Client: Which surface of the target, an RrF2 family transcriptional regulator from Enterobacteriaceae, does this antibody Fv cover?

The target sequence is: MSMKKASAAVVALHQLLAIQSGEPVALERLKESTNLSLSYLELLFASLRRAGLVVSTRGPGGGYIAPEEITVGDVVSVFVTKGFLLTMPVMTALNGVRIAELPEGFSW

The starting Fv is: VH: QVQLQESGPGLVKPSETLSLTCTVSGFSVSLSSWHWVRQAPGKGLEWLGVISKGGYVNYNTPFTSRLTISVDTSKNQFSLKLSSVTAADTAVYYCAREEDFVLDHWGQGTLVTVSS VL: EIVLTQSPDFQSVTPKEKVTITCRASQSVLLGLHWYQQKPDQSPKLLIKHADELISGIPSRFSGSGSGTDFTLTINSLEAEDAATYYCQQSRGYPWTFGQGTKLEIK

Consultant: It covers a patch of helices and loops, with small or nonpolar residues such as Ala51, Gly52, Pro67 and Val78 alongside the charged Arg50, Glu69 and Asp74. Structures and binding changes alike are computed predictions of each variant's interface, not measurements. Binder residues carry H: for the heavy chain or L: for the light, while target residues have no prefix. Numbering is sequential along each chain.

Client: What happens with L:serine 28 to proline plus L:leucine 31 to valine? In CDR-L1, the serine hydrogen-bonds to Glu69 and the leucine rests on Gly52.

Consultant: Predicted binding is much weaker, and the binder has no reliable placement. Proline removes a hydroxyl and constrains the backbone, while valine shortens the side chain, so either could be responsible.

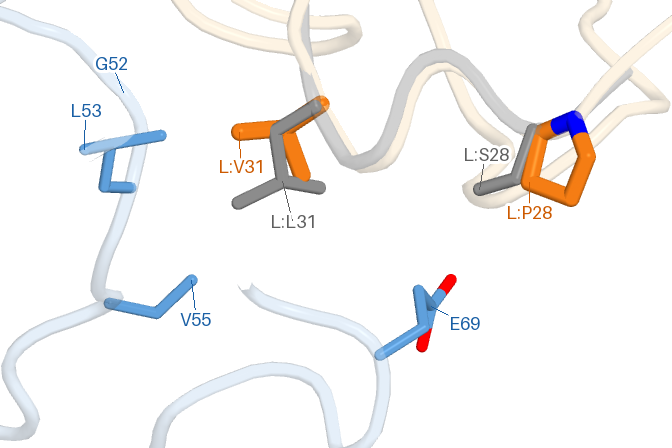
L:serine 28 to proline and L:leucine 31 to valine, overlaid on the earlier pose near Gly52 and Glu69, with old side chains gray, new ones orange and target residues blue. The close-ups each come from a single predicted structure, whose polar contacts are dashed; the description keeps to bonds found in a majority of the models.

Client: And H:phenylalanine 101 to methionine? That CDR-H3 ring lies against Ala51, Ser77 and Val78.

Consultant: This variant has far weaker predicted binding and no trustworthy pose. These helical residues probably suit a flat, rigid ring better than a flexible chain.

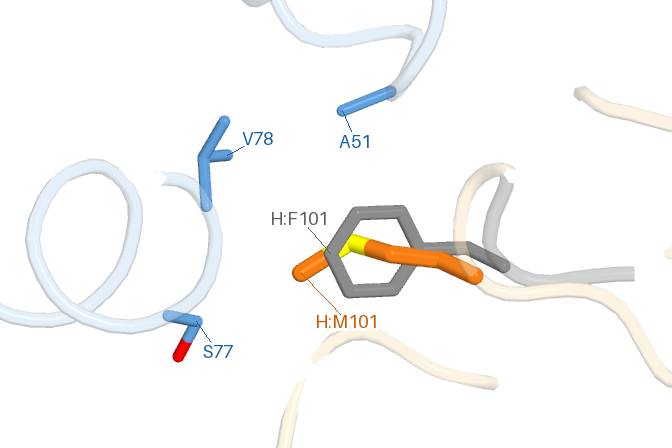
H:phenylalanine 101 to methionine, beside Ala51, Ser77 and Val78.

Client: What about L:leucine 31 to tyrosine, at the contact with Gly52?

Consultant: Predicted binding is much stronger, making this the best design so far. L:Tyr31 lies against Val55 and Pro67, so the ring seems to reach nonpolar surface that leucine covers poorly. The edit is carried forward.

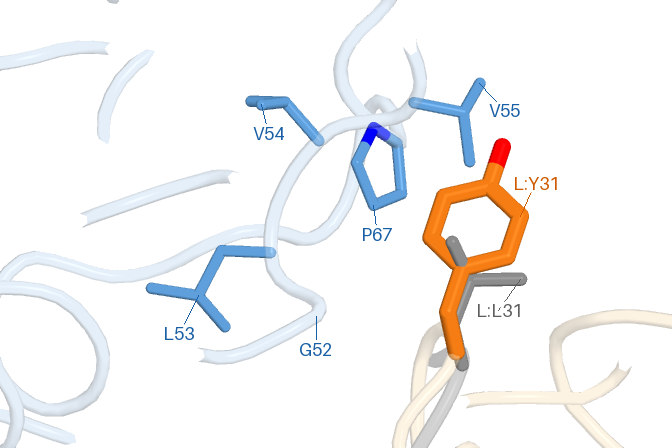
L:leucine 31 to tyrosine, with Gly52, Val55 and Pro67.

Client: Suppose we add L:glycine 32 to leucine and L:glycine 93 to leucine. Neither glycine has a consistent target contact.

Consultant: The pair makes predicted binding far weaker. With the pose uncertain, contacts cannot explain it, although added bulk might disturb either loop.

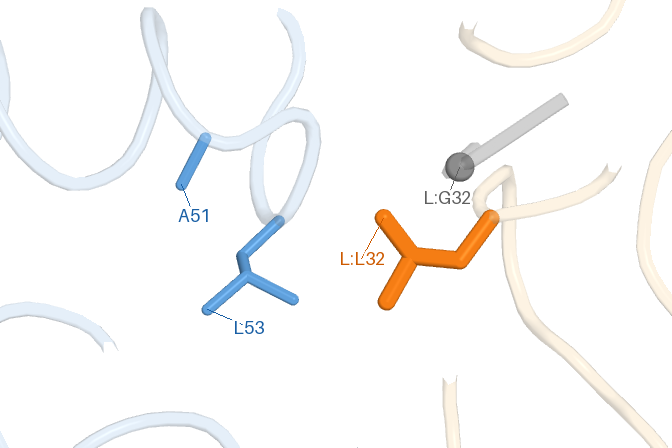
L:glycine 32 to leucine, near Ala51 and Leu53.

Client: What if L:glycine 32 to leucine comes with H:serine 32 to alanine? That CDR-H1 serine also lacks a regular partner on the target.

Consultant: Predicted binding is again much weaker, with no dependable pose. Suspicion falls on the shared leucine, but neither pair isolates it.

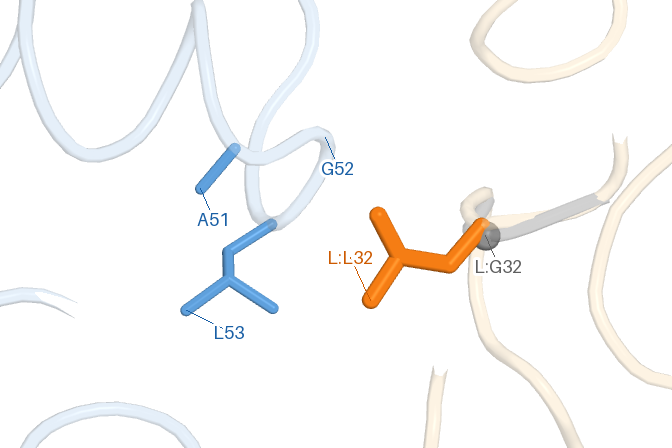
L:glycine 32 to leucine, overlaid on the earlier pose near Ala51, Gly52 and Leu53.

Client: How about H:glycine 54 to histidine with H:aspartate 100 to glutamine? The glycine grazes Thr81, and the aspartate sits against Arg50.

Consultant: Binding is predicted to be far weaker, and the complex is poorly defined. Glutamine gives up the negative charge that complements Arg50, and histidine may crowd Thr81. Their effects cannot be separated.

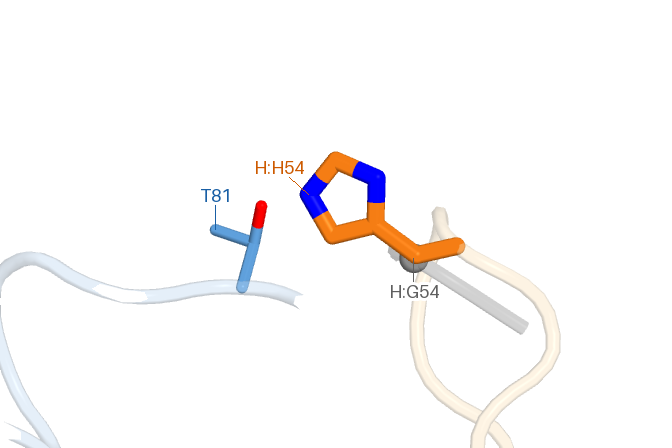
H:glycine 54 to histidine, overlaid on the earlier pose beside Thr81.

Client: Take L:serine 28 to glycine with L:glutamate 53 to valine. The serine bonds to Glu69, while the glutamate has no lasting target contact.

Consultant: That gives much weaker predicted binding and no clear placement. Losing the serine hydroxyl is a plausible cause, though the valine may contribute.

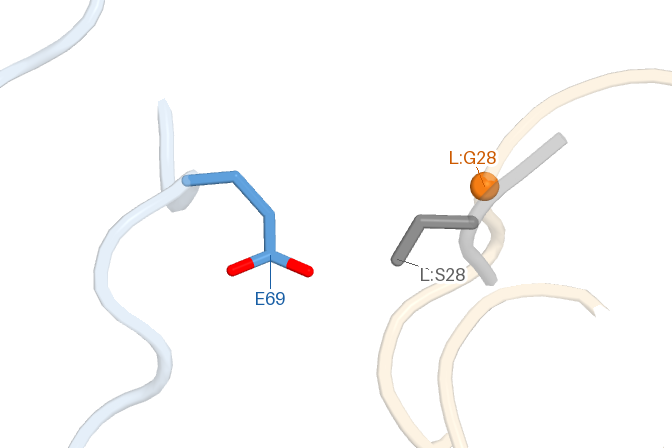
L:serine 28 to glycine, beside Glu69.

Client: What does H:serine 32 to alanine do alone, given that the serine has no regular contact?

Consultant: Predicted binding is essentially unchanged, and the edit is not kept. Alanine does not engage the target either, which suggests that the hydroxyl matters little here.

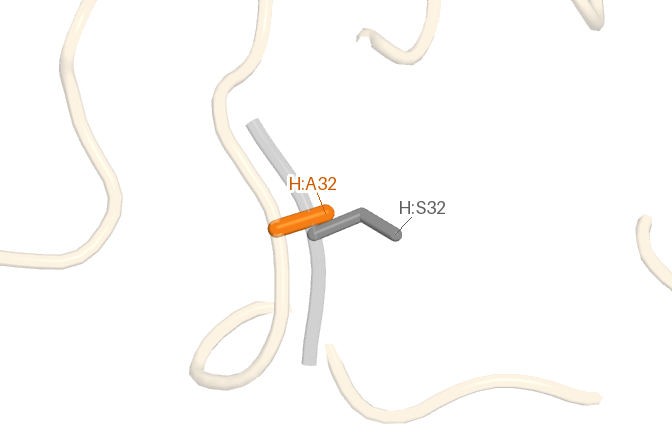
H:serine 32 to alanine, with no target residue close enough to draw.

Client: And L:glycine 32 to leucine alone, where the glycine likewise has no fixed partner?

Consultant: Predicted binding is far weaker, with no credible pose. In this background the leucine is enough to cause the loss, perhaps because the surrounding loops cannot accommodate it.

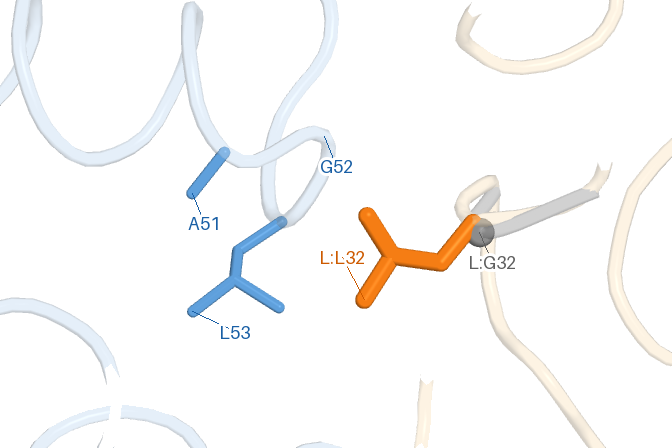
L:glycine 32 to leucine, superimposed on the earlier pose beside Ala51, Gly52 and Leu53.

Client: What about L:glycine 32 to leucine with L:aspartate 52 to serine, in CDR-L2? Neither old residue consistently touches the target.

Consultant: Together they make predicted binding much stronger, and both join the best design so far. L:Leu32 settles against Gly52 and Leu53, and L:Leu30 gains contacts with Ile70 and Asp74. L:Ser52 has no persistent target contact, yet it is the only difference from the previous variant. It may let the loops make room for leucine, but the contacts do not show how, and the serine edit is untested alone.

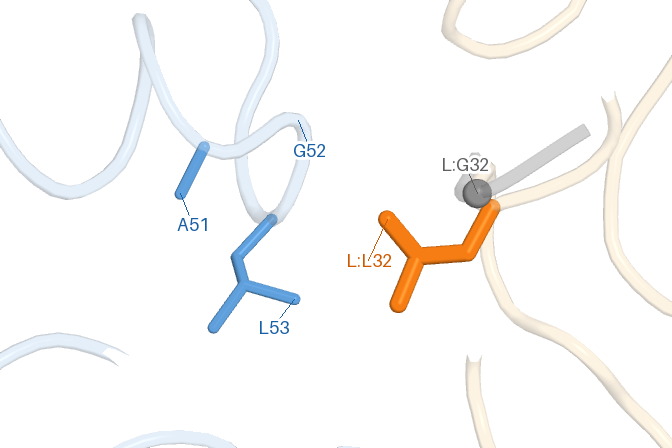
L:glycine 32 to leucine, with Ala51, Gly52 and Leu53.

Client: From there, how does L:serine 28 to asparagine fare, at the hydrogen bond to Glu69?

Consultant: Much weaker binding is predicted, and the pose becomes unreliable. Asparagine can also donate a hydrogen bond, so the site probably depends on serine's size and geometry.

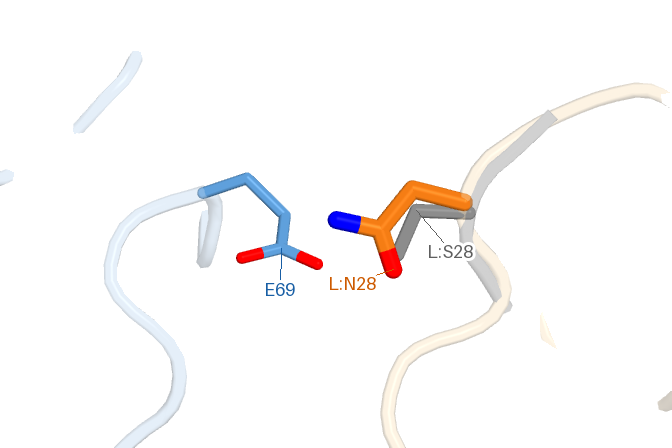
L:serine 28 to asparagine, overlaid on the earlier pose beside Glu69.

Client: And L:leucine 32 to phenylalanine, where the leucine meets Gly52 and Leu53?

Consultant: Predicted binding becomes far weaker, without a settled pose. The ring may be too bulky or rigid for a space that accepts even leucine only when L:Ser52 is present.

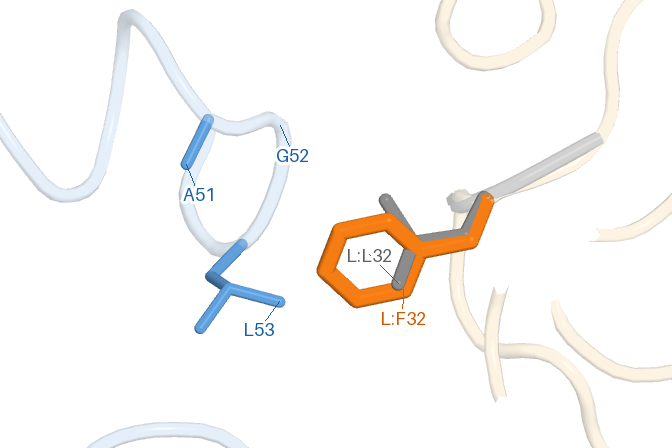
L:leucine 32 to phenylalanine, overlaid on the earlier pose near Ala51, Gly52 and Leu53.

Client: What comes of H:lysine 53 to tyrosine? This CDR-H2 lysine only brushes Thr81.

Consultant: Predicted binding stays about level, so the lysine remains. Tyrosine does rest against Thr81, but that extra contact apparently brings little net benefit.

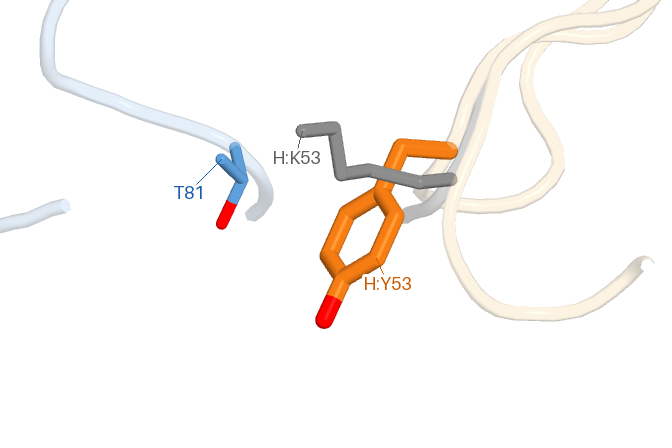
H:lysine 53 to tyrosine, beside Thr81.

Client: Consider H:phenylalanine 101 to histidine with L:tyrosine 31 to leucine. The phenylalanine covers Ala51, Ser77 and Val78, and the tyrosine covers Val55 and Pro67.

Consultant: Predicted binding is weaker. Histidine keeps Ala51 and Ser77 but loses Val78, while leucine merely skims Gly52 and Val55. Both edits reduce nonpolar contact, which likely explains the decline, though their shares are unknown.

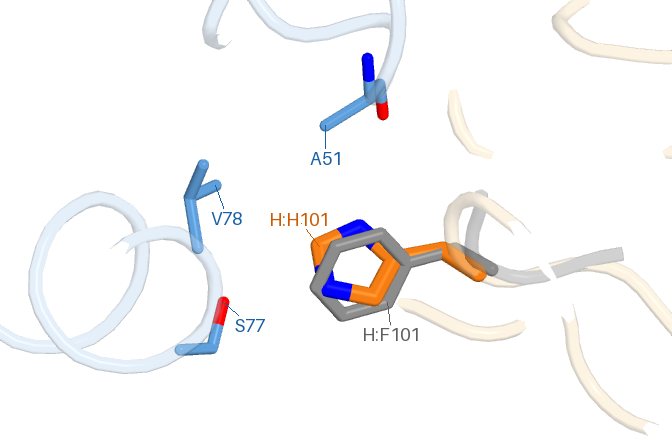
H:phenylalanine 101 to histidine, with Ala51, Ser77 and Val78.

Client: What about L:serine 28 to arginine, replacing the hydroxyl that bonds to Glu69?

Consultant: The prediction is for much weaker binding. Arginine forms a salt bridge with Glu69, but L:Leu30 loses Ile70, and L:Arg92 loses its hydrogen bond to the Glu69 backbone. The long side chain seems to unsettle its neighbors, again suggesting that serine's compact fit matters.

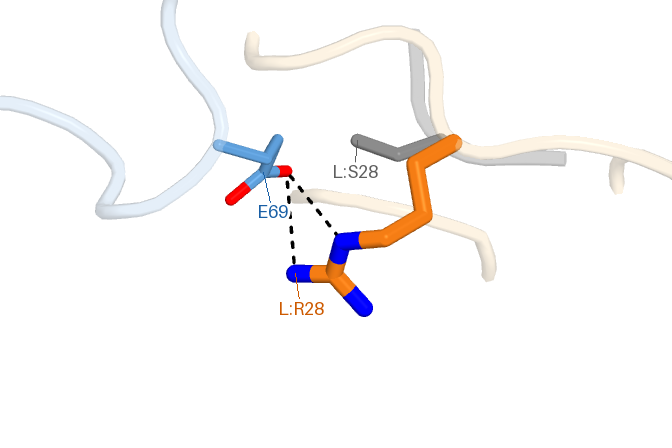
L:serine 28 to arginine, beside Glu69.

Client: And H:tyrosine 56 to leucine with L:glycine 93 to leucine? The tyrosine touches Lys82 and Leu86 and hydrogen-bonds to the Gly83 backbone, while the binder's glycine has no stable contact.

Consultant: Predicted binding is stronger, and both edits are kept. H:Leu56 retains only the Leu86 contact, while L:Leu93 reaches Asn95. The added CDR-L3 contact may outweigh what the tyrosine provides, but neither edit is tested alone.

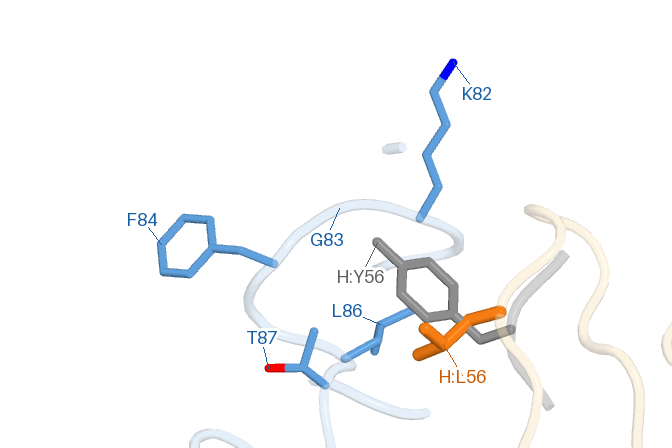
H:tyrosine 56 to leucine, near Lys82, Gly83 and Leu86.

Client: Which design is best overall?

Consultant: That variant, whose predicted binding is far stronger than the starting design's, with a confidently modelled interface. It carries L:Tyr31, L:Leu32, L:Ser52, L:Leu93 and H:Leu56.

Its sequence is: VH: QVQLQESGPGLVKPSETLSLTCTVSGFSVSLSSWHWVRQAPGKGLEWLGVISKGGLVNYNTPFTSRLTISVDTSKNQFSLKLSSVTAADTAVYYCAREEDFVLDHWGQGTLVTVSS VL: EIVLTQSPDFQSVTPKEKVTITCRASQSVLYLLHWYQQKPDQSPKLLIKHASELISGIPSRFSGSGSGTDFTLTINSLEAEDAATYYCQQSRLYPWTFGQGTKLEIK

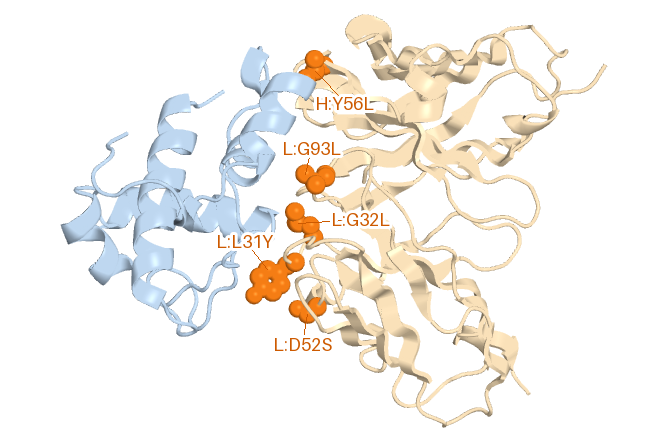
The whole final complex, with the target pale blue, the binder pale orange and side chains that differ from the start as orange spheres.

Client: So what does this target want from a binder?

Consultant: The predictions favor large aromatic rings at H:Phe101, against Ala51, Ser77 and Val78, and at L:Tyr31, against Val55 and Pro67. They favor L:Leu32 on Gly52 and Leu53 when L:Ser52 accompanies it, and H:Leu56 with L:Leu93 as a pair. Among polar contacts, they favor the small hydroxyl of L:Ser28 at Glu69.

The modelled interface also has salt bridges from H:Asp100 to Arg50 and from L:Arg92 to Asp74, a backbone hydrogen bond from H:Gly54 to Thr81, and packing by L:Leu30 and L:His50, although no variant tests these individually.

The predictions argue against replacing L:Ser28, even with a complementary charge, against methionine in place of H:Phe101, and against phenylalanine in place of L:Leu32. They also disfavor that leucine while L:Asp52 remains, so judge each side chain together with the rest of the binder.